# An antibody Fv against an MmcQ/YjbR family protein

The binder covers a mostly helical surface on an MmcQ/YjbR family DNA-binding protein from Alphaproteobacteria, where aromatic side chains lie among polar and charged ones. Every structure and binding outcome here comes from computation, and none from experiment.

Target sequence: MAVEIARVKALIATLPAVSSAPHFHRTAYRTPRKTFATLDEAGNDLNLMFDPDHRDFFCAQVPDAFSPVPGGWGRMGATRCDLAVVDEATLLSALTAAHRLAAPRTRRGPDRRA

Starting design: VH: EVKLHQSGAELVNPGASVKISCKAPGYLSTSYLFEWVKQRPGHGLEWIGEINSKTGKTNYNEKFKDKATFTADTSSNTAYMQLSSLTSDDSAVYYCAKPNFDYWGQGTTVTVSS VL: DIELTQSPSSMYASLGERVTITCKASQDEVFLFNWFQQKPGKSPKTLIYHATNLEDGVPSRFSGSGSGQDYSLIISSLEFEDMGIYYCLQNRIGIATFGGGTKLELK

Backbone model:
């Protein structure tokens, strides 16, 4: 299975309140709060800004498609998705999870320190 | 086709323990997660839990946390489940499986004598 | 805990009939969702992985649909070989849950 870059963008477009910006050779996808994914079109990979629990889940359950990002980002939970291997339904599940983790915190307004 | 090989049938007394093995073939060596499933006649399939054979990390269904103990030997691609304090409710077929449950063992029948 | 309610628990159907089996999750945070077929005396066999994807070698008359809390397995035209018990499974961090099963018998 594989997911084409155009299809990745289409899946991301189904998620609410997403903006994008270039970041070096990648495109960063953001909620109003923070980046949840970065896409390398040339490298045919997608990085997902997971926490360690989500990183471990996807890497263990779908090891052919998901691996930790090397270094400190990976230790914090960032996870590489190989777009040449992943199926579309799994990719959408992973994108949705990353997007949910990055969603704005509700209820508290400007004071979120506690 | 059966891809995982489990240890043979067990006939045991109440209160005893039993240890079931599950060996994965070498071509599955990069899939470290082992899933365990119980099936009693008339009760369907129940997820017992899982072990990552590389890290030793386990997750248990709360129902089975005091019943089942997982271990693994990465060098032999073998996972183990020990069932303790056996009662007649533990009489069942026990399966192991790989992530996404794409590969299943042949099942191990455990019969607890009345 | 997530409960997975599978319906019906059993049914009779005729050859050529369209069969629908449903599963409803008690919560909508389901990351991976699968369907299995089990024949008497055999281990379960994966039919559908990740809600909609047909496992290699599974006939095209099988399809899966759904998202969030509501999932369906559809057999578009029942064949004799489709008799058996069908199970759904939801998978999320640290927890997997099977549906109660659907016994499918030929009328």
């Amino acid at each position: 299975m594989a997911v084409e870059i155009a299809r990745v963008k289409a899946l991301i477009a189904t998620l609410p309140a997403v903006s994008s910006a270039p970041h070096f050779h990648r495109t960063a996808y953001r909620t109003p709060r923070k980046t949840f994914a970065t896409l390398d079109e040339a490298g045919n990979d997608l990085n997902l800004m997971f926490d360690p629990d989500h990183r471990d889940f996807f890497c263990a359950q779908v090891p052919d498609a998901f691996s930790p990002v090397p270094g400190g980002w990976g230790r914090m939970g960032a996870t590489r998705c190989d777009l040449a291997v992943v199926d579309e339904a799994t990719l959408l599940s992973a994108l949705t999870a990353a997007h949910r983790l990055a969603a704005p915190r509700t209820r508290r307004g400007p004071d979120r320190r506690a | 086709e059966v891809k995982l090989h489990q240890s043979g049938a067990e006939l045991v007394n109440p209160g005893a323990s039993v240890k079931i093995s599950c060996k994965a073939p070498g071509y599955l060596s990069t899939s470290y997660l082992f899933e365990w499933v119980k099936q009693r006649p008339g009760h369907g399939l129940e997820w017992i839990g899982e072990i990552n054979s590389k890290t030793g990390k386990t997750n248990y269904n709360e129902k089975f946390k005091d019943k089942a103990t997982f271990t693994a030997d990465t060098s032999s691609n073998t996972a183990y489940m020990q069932l303790s304090s056996l009662t007649s409710d533990d009489s069942a077929v026990y399966y192991c499986a790989k992530p996404n449950f794409d590969y299943w063992g042949q099942g191990t029948t455990v019969t607890v004598s009345s | 805990d997530i409960e997975l309610t599978q319906s019906p628990s059993s049914m009779y159907a005729s050859l050529g009939e369209r069969v629908t089996i449903t599963c409803k999750a008690s919560q909508d945070e389901v990351f991976l969702f699968n369907w299995f077929q089990q024949k008497p005396g055999k281990s379960p066999k994966t039919l559908i992985y990740h809600a909609t994807n047909l496992e290699d070698g599974v006939p095209s008359r099988f399809s899966g649909s759904g998202s969030g809390q509501d999932y369906s397995l559809i057999i578009s035209s029942l064949e004799f070989e489709d008799m058996g018990i069908y199970y759904c499974l939801q998978n999320r961090i640290g927890i997997a849950t099977f549906g109660g099963g659907t016994k499918l018998e030929l009328k």

Binder residues are marked VH or VL and numbered sequentially along each chain; unmarked residues belong to the target. Initially, VL loops cover Phe57 and its neighbours, while both chains meet Gln61. Each candidate is made from the running best and compared with it.

## VH Leu33→Ile + VH Asn100→Ala + VL Asn91→Ser

Are these mutations deleterious to binding? Yes, severely so in the prediction. VH Leu33 rests against Ala60 and Gln61, VH Asn100 hydrogen-bonds to the Gln61 backbone, and VL Asn91 touches Phe57 and hydrogen-bonds to Gln61. The candidate has no reliable pose, perhaps because so much changes around Gln61 at once.

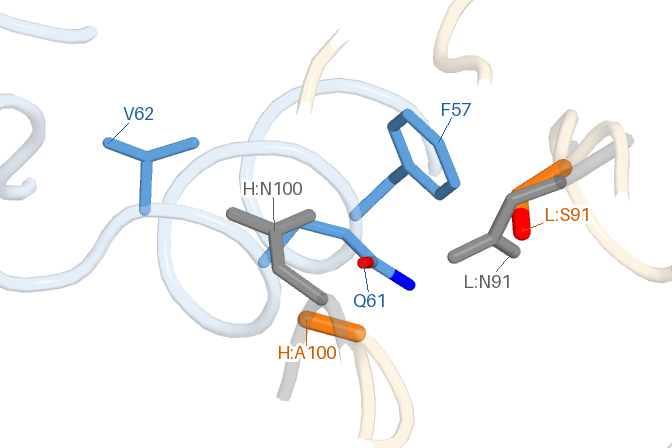
VL Asn91→Ser and VH Asn100→Ala appear near Phe57, Gln61 and Val62, with old side chains gray, new ones orange and target residues blue. Each close-up shows one of several predicted models, with close polar atoms joined by dashes; a bond that most other predictions lack is treated as absent in the text.

## VH Pro99→His + VL His50→Lys + VL Arg92→Met

Should I expect this combination to leave binding intact? No, the model changes it greatly for the worse. Beforehand, VH Pro99 lies against Gln61, VL His50 hydrogen-bonds to Asp87 and Thr90, and VL Arg92 grazes Phe57. No dependable complex emerges, and the blame cannot be divided.

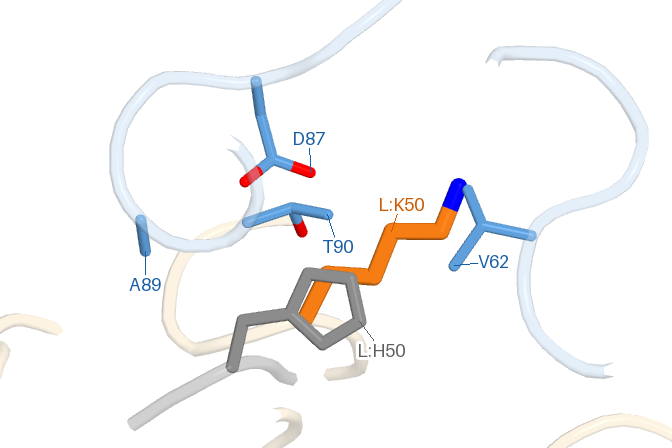
VL His50→Lys is shown with Val62, Asp87, Ala89 and Thr90.

## VH Thr30→Ile

Is this variant a gain or a loss for binding? Seemingly a large loss, as computed. This CDR-H1 threonine has no steady target contact, yet with isoleucine the binder cannot be placed confidently. The contacts do not explain why.

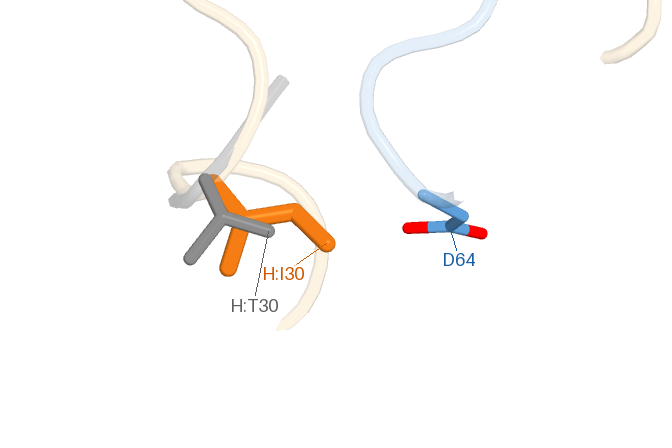
VH Thr30→Ile is laid onto the earlier pose near Asp64.

## VL Tyr49→Arg + VL Ile93→Leu

Is this pair deleterious? No, it is predicted to be about neutral and is not kept. The framework tyrosine only brushes Met1 and Asp87, and arginine finds no lasting partner. VL Leu93 still packs against His54 and Phe57, though no longer Asp53, and VL Asn91 loses its hydrogen bond to Gln61. A similar hydrophobic side chain apparently serves here.

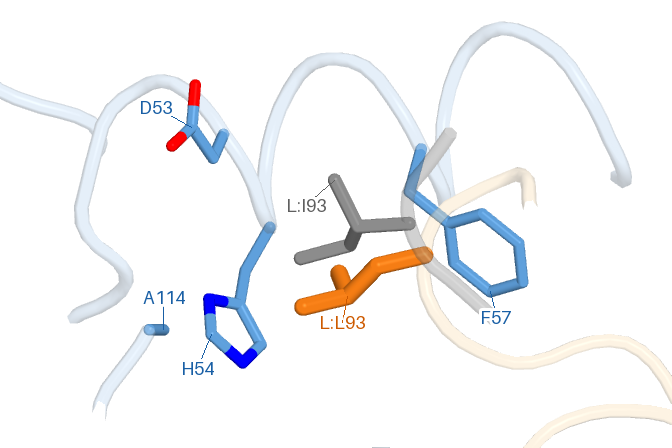
VL Ile93→Leu is shown with Asp53, His54, Phe57 and Ala114.

## VH Asn100→Trp

Should I expect this mutation to change binding? Yes, for the worse, and by a wide computed margin. The CDR-H3 asparagine hydrogen-bonds to the Gln61 backbone, whereas tryptophan yields no trustworthy pose. Its large ring may not fit so close to the target's main chain.

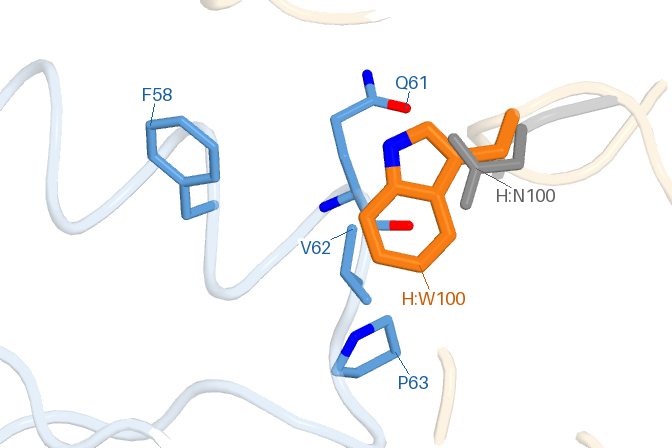
VH Asn100→Trp is overlaid on the earlier pose beside Phe58, Gln61, Val62 and Pro63.

## VL Leu32→Phe + VL Asn53→Asp + VL Ile93→Asn

Do these mutations make a gain or a loss? A heavy predicted loss. VL Leu32 and VL Ile93 both lean on Phe57, and VL Asn53 hydrogen-bonds to Asp87. The candidate finds no convincing pose. An aspartate facing Asp87 could repel it, and asparagine is a poor substitute for hydrophobic packing, but neither is tested alone.

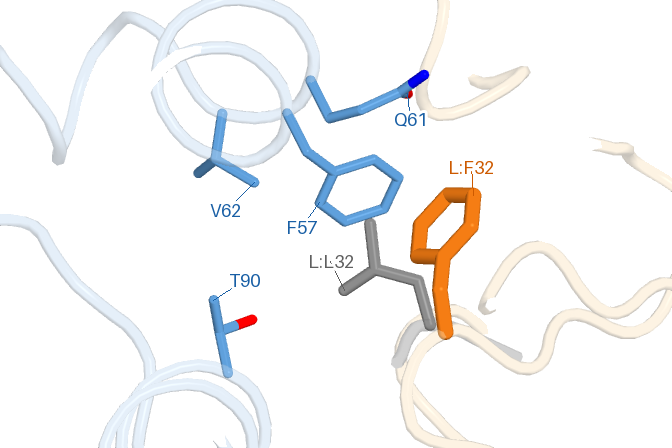
VL Leu32→Phe is laid onto the earlier pose among Phe57, Gln61, Val62 and Thr90.

## VL Arg92→Ile

Is this mutation deleterious? Yes, strongly, according to the model. The arginine only skims Phe57, yet isoleucine leaves the placement uncertain. So faint a contact hardly explains this; the residue may help shape CDR-L3.

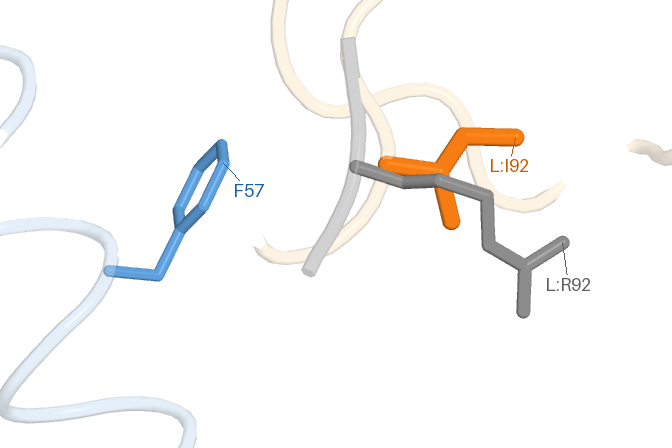
VL Arg92→Ile is overlaid on the earlier pose next to Phe57.

## VL Asn91→Phe + VL Ile93→Trp

Should I expect binding to stay intact? No, expect a steep modelled decline. VL Asn91 meets Phe57 and Gln61, while VL Ile93 lies against Asp53, His54 and Phe57. With both aromatic, no reliable complex forms, possibly because the rings crowd this helix.

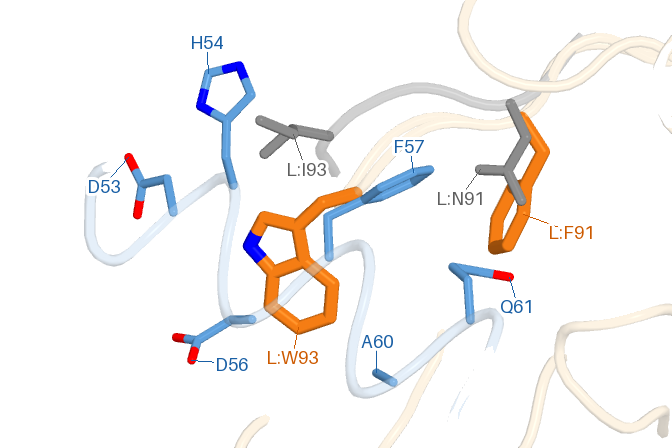
VL Ile93→Trp and VL Asn91→Phe are laid onto the earlier pose by Asp53, His54, Asp56, Phe57, Ala60 and Gln61.

## VH Asn100→Ala + VL Phe31→Leu + VL Asn53→Lys

Is this variant a gain or a loss? Seemingly a gain in predicted binding, and it becomes the running best. VH Ala100 gives up the hydrogen bond and just brushes Gln61. VL Leu31 keeps Phe57, Phe58 and the backbone hydrogen bond to Ser93, but releases His54 and Ala97. VL Lys53 packs against Asp87 instead of hydrogen-bonding, and VL Glu29 loses its salt bridge to Arg100.

Positive charge near Asp87 may help, as may leucine's fit, but the credit belongs to the set. Alanine at VH 100 is evidently acceptable in this company.

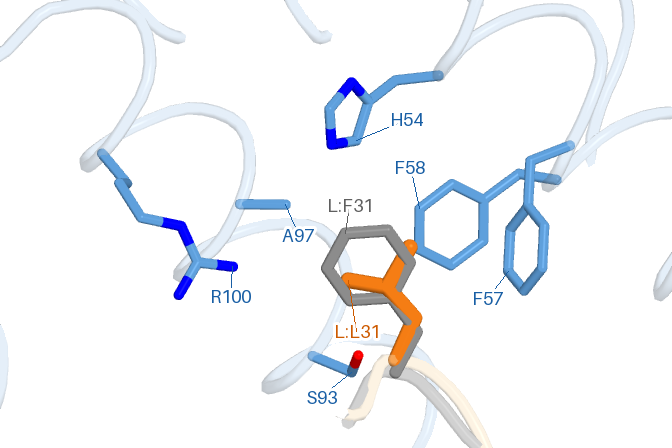
VL Phe31→Leu is shown with His54, Phe57, Phe58, Ser93, Ala97 and Arg100.

## VL Glu55→Ala

Is this mutation deleterious? No, it is computed to be advantageous and joins the running best. Neither side chain in this CDR-L2 position holds a target contact, so contacts cannot explain the gain. Removing negative charge from the loop that faces Asp87 is one possibility.

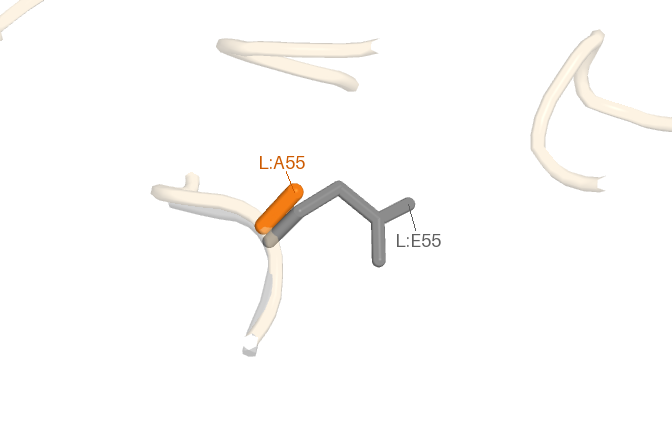
VL Glu55→Ala is shown with no target residue close enough to draw.

## VH Lys57→Phe + VL Thr52→Ser

Should I expect this pair to change binding? Yes, the prediction is worse. VH Lys57 lightly touches Asp53 and Asp56, while phenylalanine makes no steady contact. VL Ser52 grazes Ala89, as threonine does, and also Asp87. Losing a positive charge beside the aspartates is a plausible but unisolated cause.

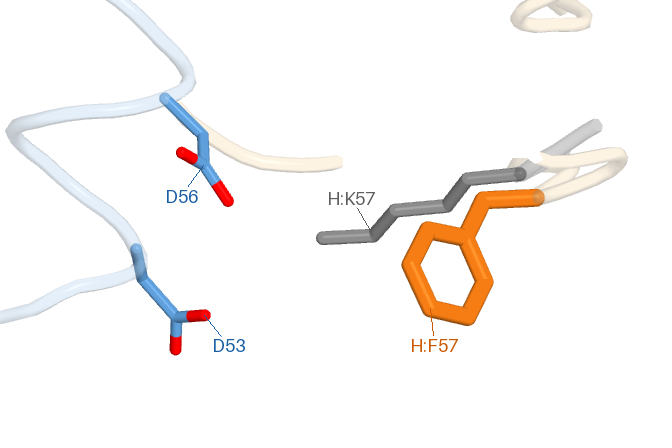
VH Lys57→Phe is shown with Asp53 and Asp56.

## VL Leu31→Thr + VL Arg92→Trp

Is this pair a gain or a loss? A large loss in the model, which cannot settle on a pose. Threonine offers less hydrophobic surface for Phe57 and Phe58 than leucine. VL Arg92, though barely touching Phe57, has already proved sensitive, so either mutation could be responsible.

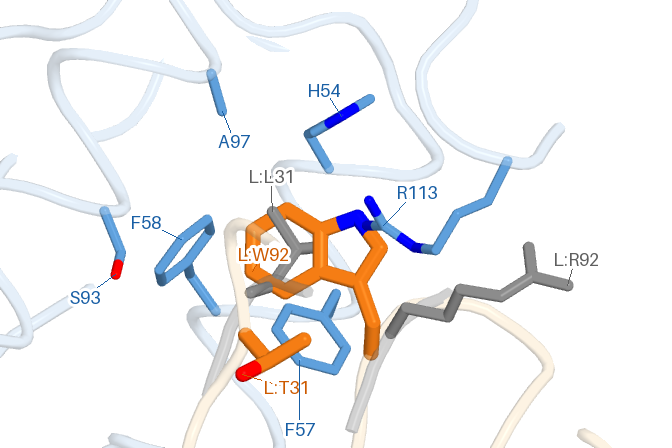
VL Leu31→Thr and VL Arg92→Trp appear with His54, Phe57, Phe58, Ser93, Ala97 and Arg113.

## VH Pro99→Gly + VL Leu31→Phe + VL Asn91→Arg

Are these mutations deleterious? Yes, predicted binding falls. VL Phe31 regains His54 and Ala97, VL Glu29 recovers its Arg100 salt bridge, and VL Arg91 packs against Phe57 and Gln61 while keeping the hydrogen bond. However, VH Gly99 loses proline's contact with Gln61, and VH Glu35 loses its hydrogen bond there. These losses may outweigh the additions.

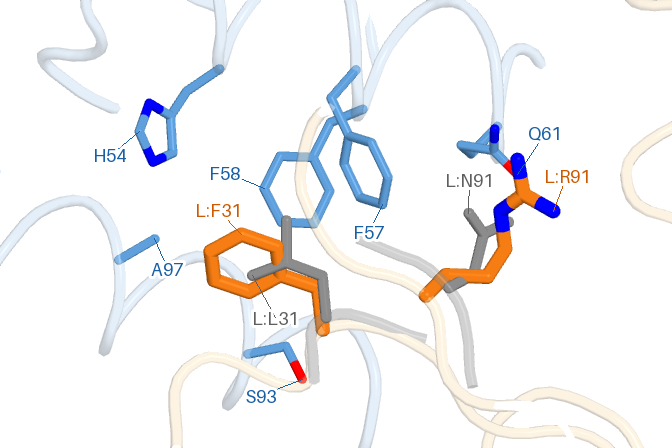
VL Leu31→Phe and VL Asn91→Arg appear with His54, Phe57, Phe58, Gln61, Ser93 and Ala97.

## VL Asn91→Arg

Should I expect this mutation alone to leave binding intact? Yes, about intact in the computation, and the running best stands. Arginine keeps the Phe57 contact and trades the Gln61 hydrogen bond for packing. The previous loss therefore probably comes from its companions.

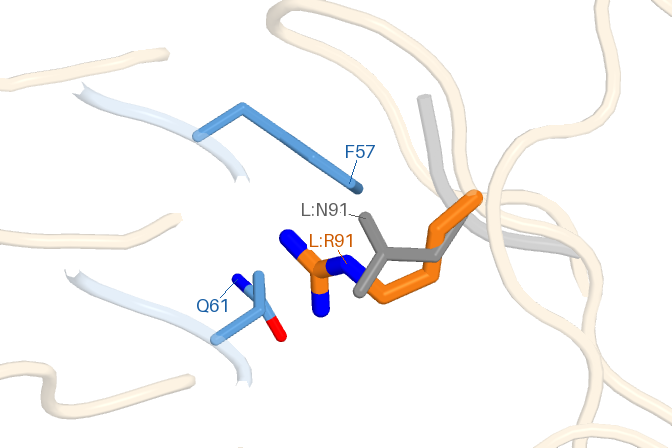
VL Asn91→Arg is shown with Phe57 and Gln61.

## VH Pro99→Gly + VL Leu31→Phe + VL Leu32→Phe

Is this combination a gain or a loss? Seemingly a large loss of modelled binding. VL Phe32 extends beyond Phe57 and Gln61 to Phe58, Val62 and Thr90, while VL Phe31 leaves Phe57 and loses its Ser93 hydrogen bond. VH Gly99 disengages, and the VH Glu35 bond to Gln61 and VL His50 bond to Thr90 disappear. New hydrogen bonds, including VH Asn52 to Asp56, apparently cannot compensate.

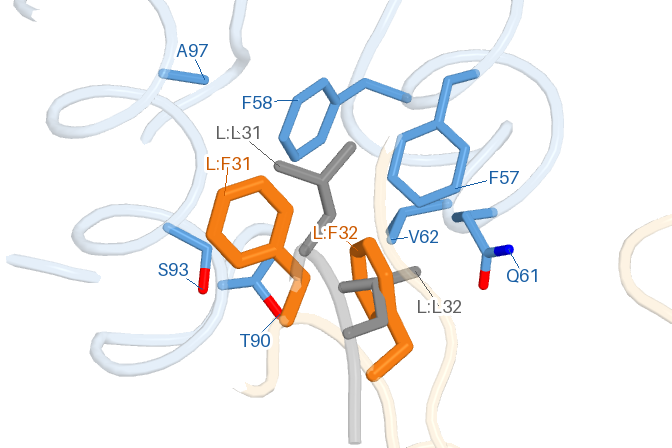
VL Leu32→Phe and VL Leu31→Phe appear with Phe57, Phe58, Gln61, Val62, Thr90, Ser93 and Ala97.

## VH Pro99→Gly + VL Leu31→Phe

Is this pair deleterious? Yes, the predicted loss is large even without VL Phe32. VL Phe31 adds His54 and Ala97, VL Glu29 bridges to Arg100, and VL Leu32 reaches Val62, but VH Gly99 lets go of Gln61. Glycine may also loosen CDR-H3, though the pair's effects remain unseparated.

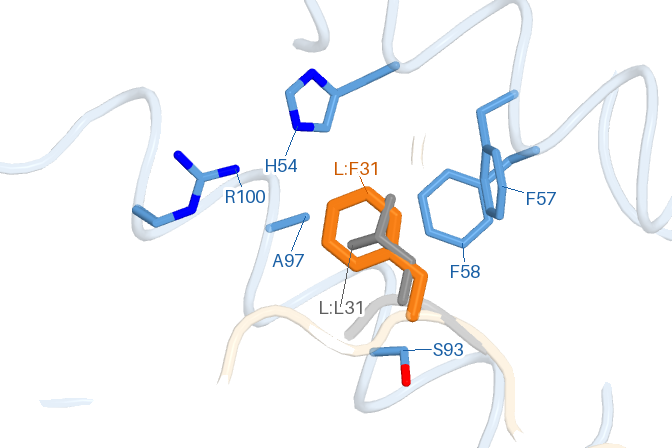
VL Leu31→Phe is shown with His54, Phe57, Phe58, Ser93, Ala97 and Arg100.

## VH Asp102→Arg + VL Glu29→Asp

Should I expect these mutations to change binding? Yes, for the better in the model, and both enter the running best. VH 102 has no steady target contact either way, and VL Asp29 only grazes Arg100, as glutamate does. VL Leu32 gains Val62. The mutated residues' contacts explain little, though added positive charge might suit this aspartate-bearing surface.

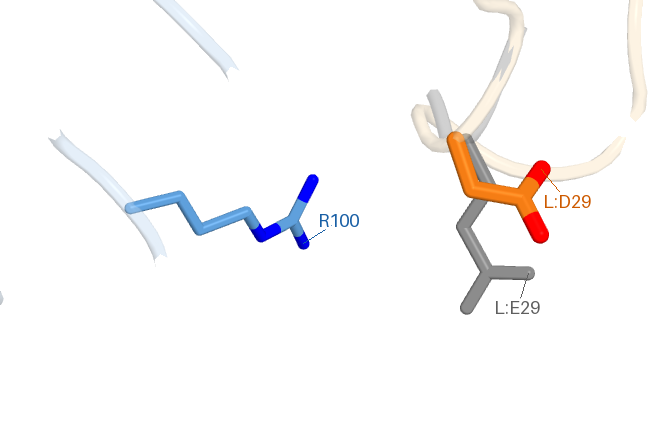
VL Glu29→Asp is shown with Arg100.

## VL Leu31→Phe + VL Lys53→Phe

Is this variant a gain or a loss? A large computed loss. VL Phe31 keeps His54 and the Ser93 hydrogen bond and adds Ala97, but abandons Phe57 and Phe58. VL Phe53 touches Met1 instead of Asp87. VL His50 also loses Asp87, VL Asp28 its Arg100 salt bridge, and VH Pro99 its Gln61 contact. Although VH Lys57 gains a salt bridge to Asp53 and VH Ala100 a backbone hydrogen bond to Gln61, the binder seems to slip from its anchors.

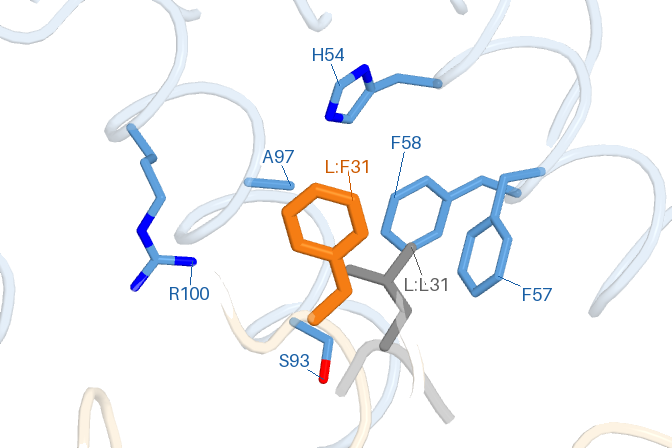
VL Leu31→Phe is shown with His54, Phe57, Phe58, Ser93, Ala97 and Arg100.

## What this target wants from a binder

The overall best carries VH Asn100→Ala + VH Asp102→Arg + VL Glu29→Asp + VL Phe31→Leu + VL Asn53→Lys + VL Glu55→Ala. Its predicted binding is far better than the start's, with a confidently modelled interface.

Final design: VH: EVKLHQSGAELVNPGASVKISCKAPGYLSTSYLFEWVKQRPGHGLEWIGEINSKTGKTNYNEKFKDKATFTADTSSNTAYMQLSSLTSDDSAVYYCAKPAFRYWGQGTTVTVSS VL: DIELTQSPSSMYASLGERVTITCKASQDDVLLFNWFQQKPGKSPKTLIYHATKLADGVPSRFSGSGSGQDYSLIISSLEFEDMGIYYCLQNRIGIATFGGGTKLELK

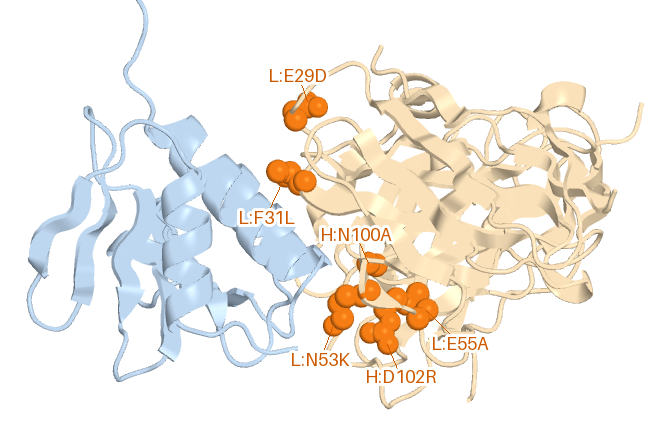
The whole final complex has the target in pale blue, the binder in pale orange and side chains that differ from the start as orange spheres.

The predictions favor medium aliphatic side chains around Phe57: VL Leu31, VL Leu32 and VL Ile93, where leucine also seems acceptable. They favor enclosing Gln61 with packing from VH Leu33 and VH Pro99 and hydrogen bonds from VH Glu35 and VL Asn91, although arginine is tolerated at VL 91.

At the edges, they favor complementary partners: VH Lys57 for Asp56, VL His50 and VL Lys53 for Asp87, and VL Asp28 for Arg100. Alanine is preferred to glutamate at VL 55 despite making no steady contact.

They disfavor tryptophan at VH 100, and isoleucine at VH 30 or VL 92. Candidates that replace VH Pro99 or introduce aromatic rings around Phe57 also fare badly, though always with several mutations together. Extra bulk and broader contact are no guarantee of better predicted binding here.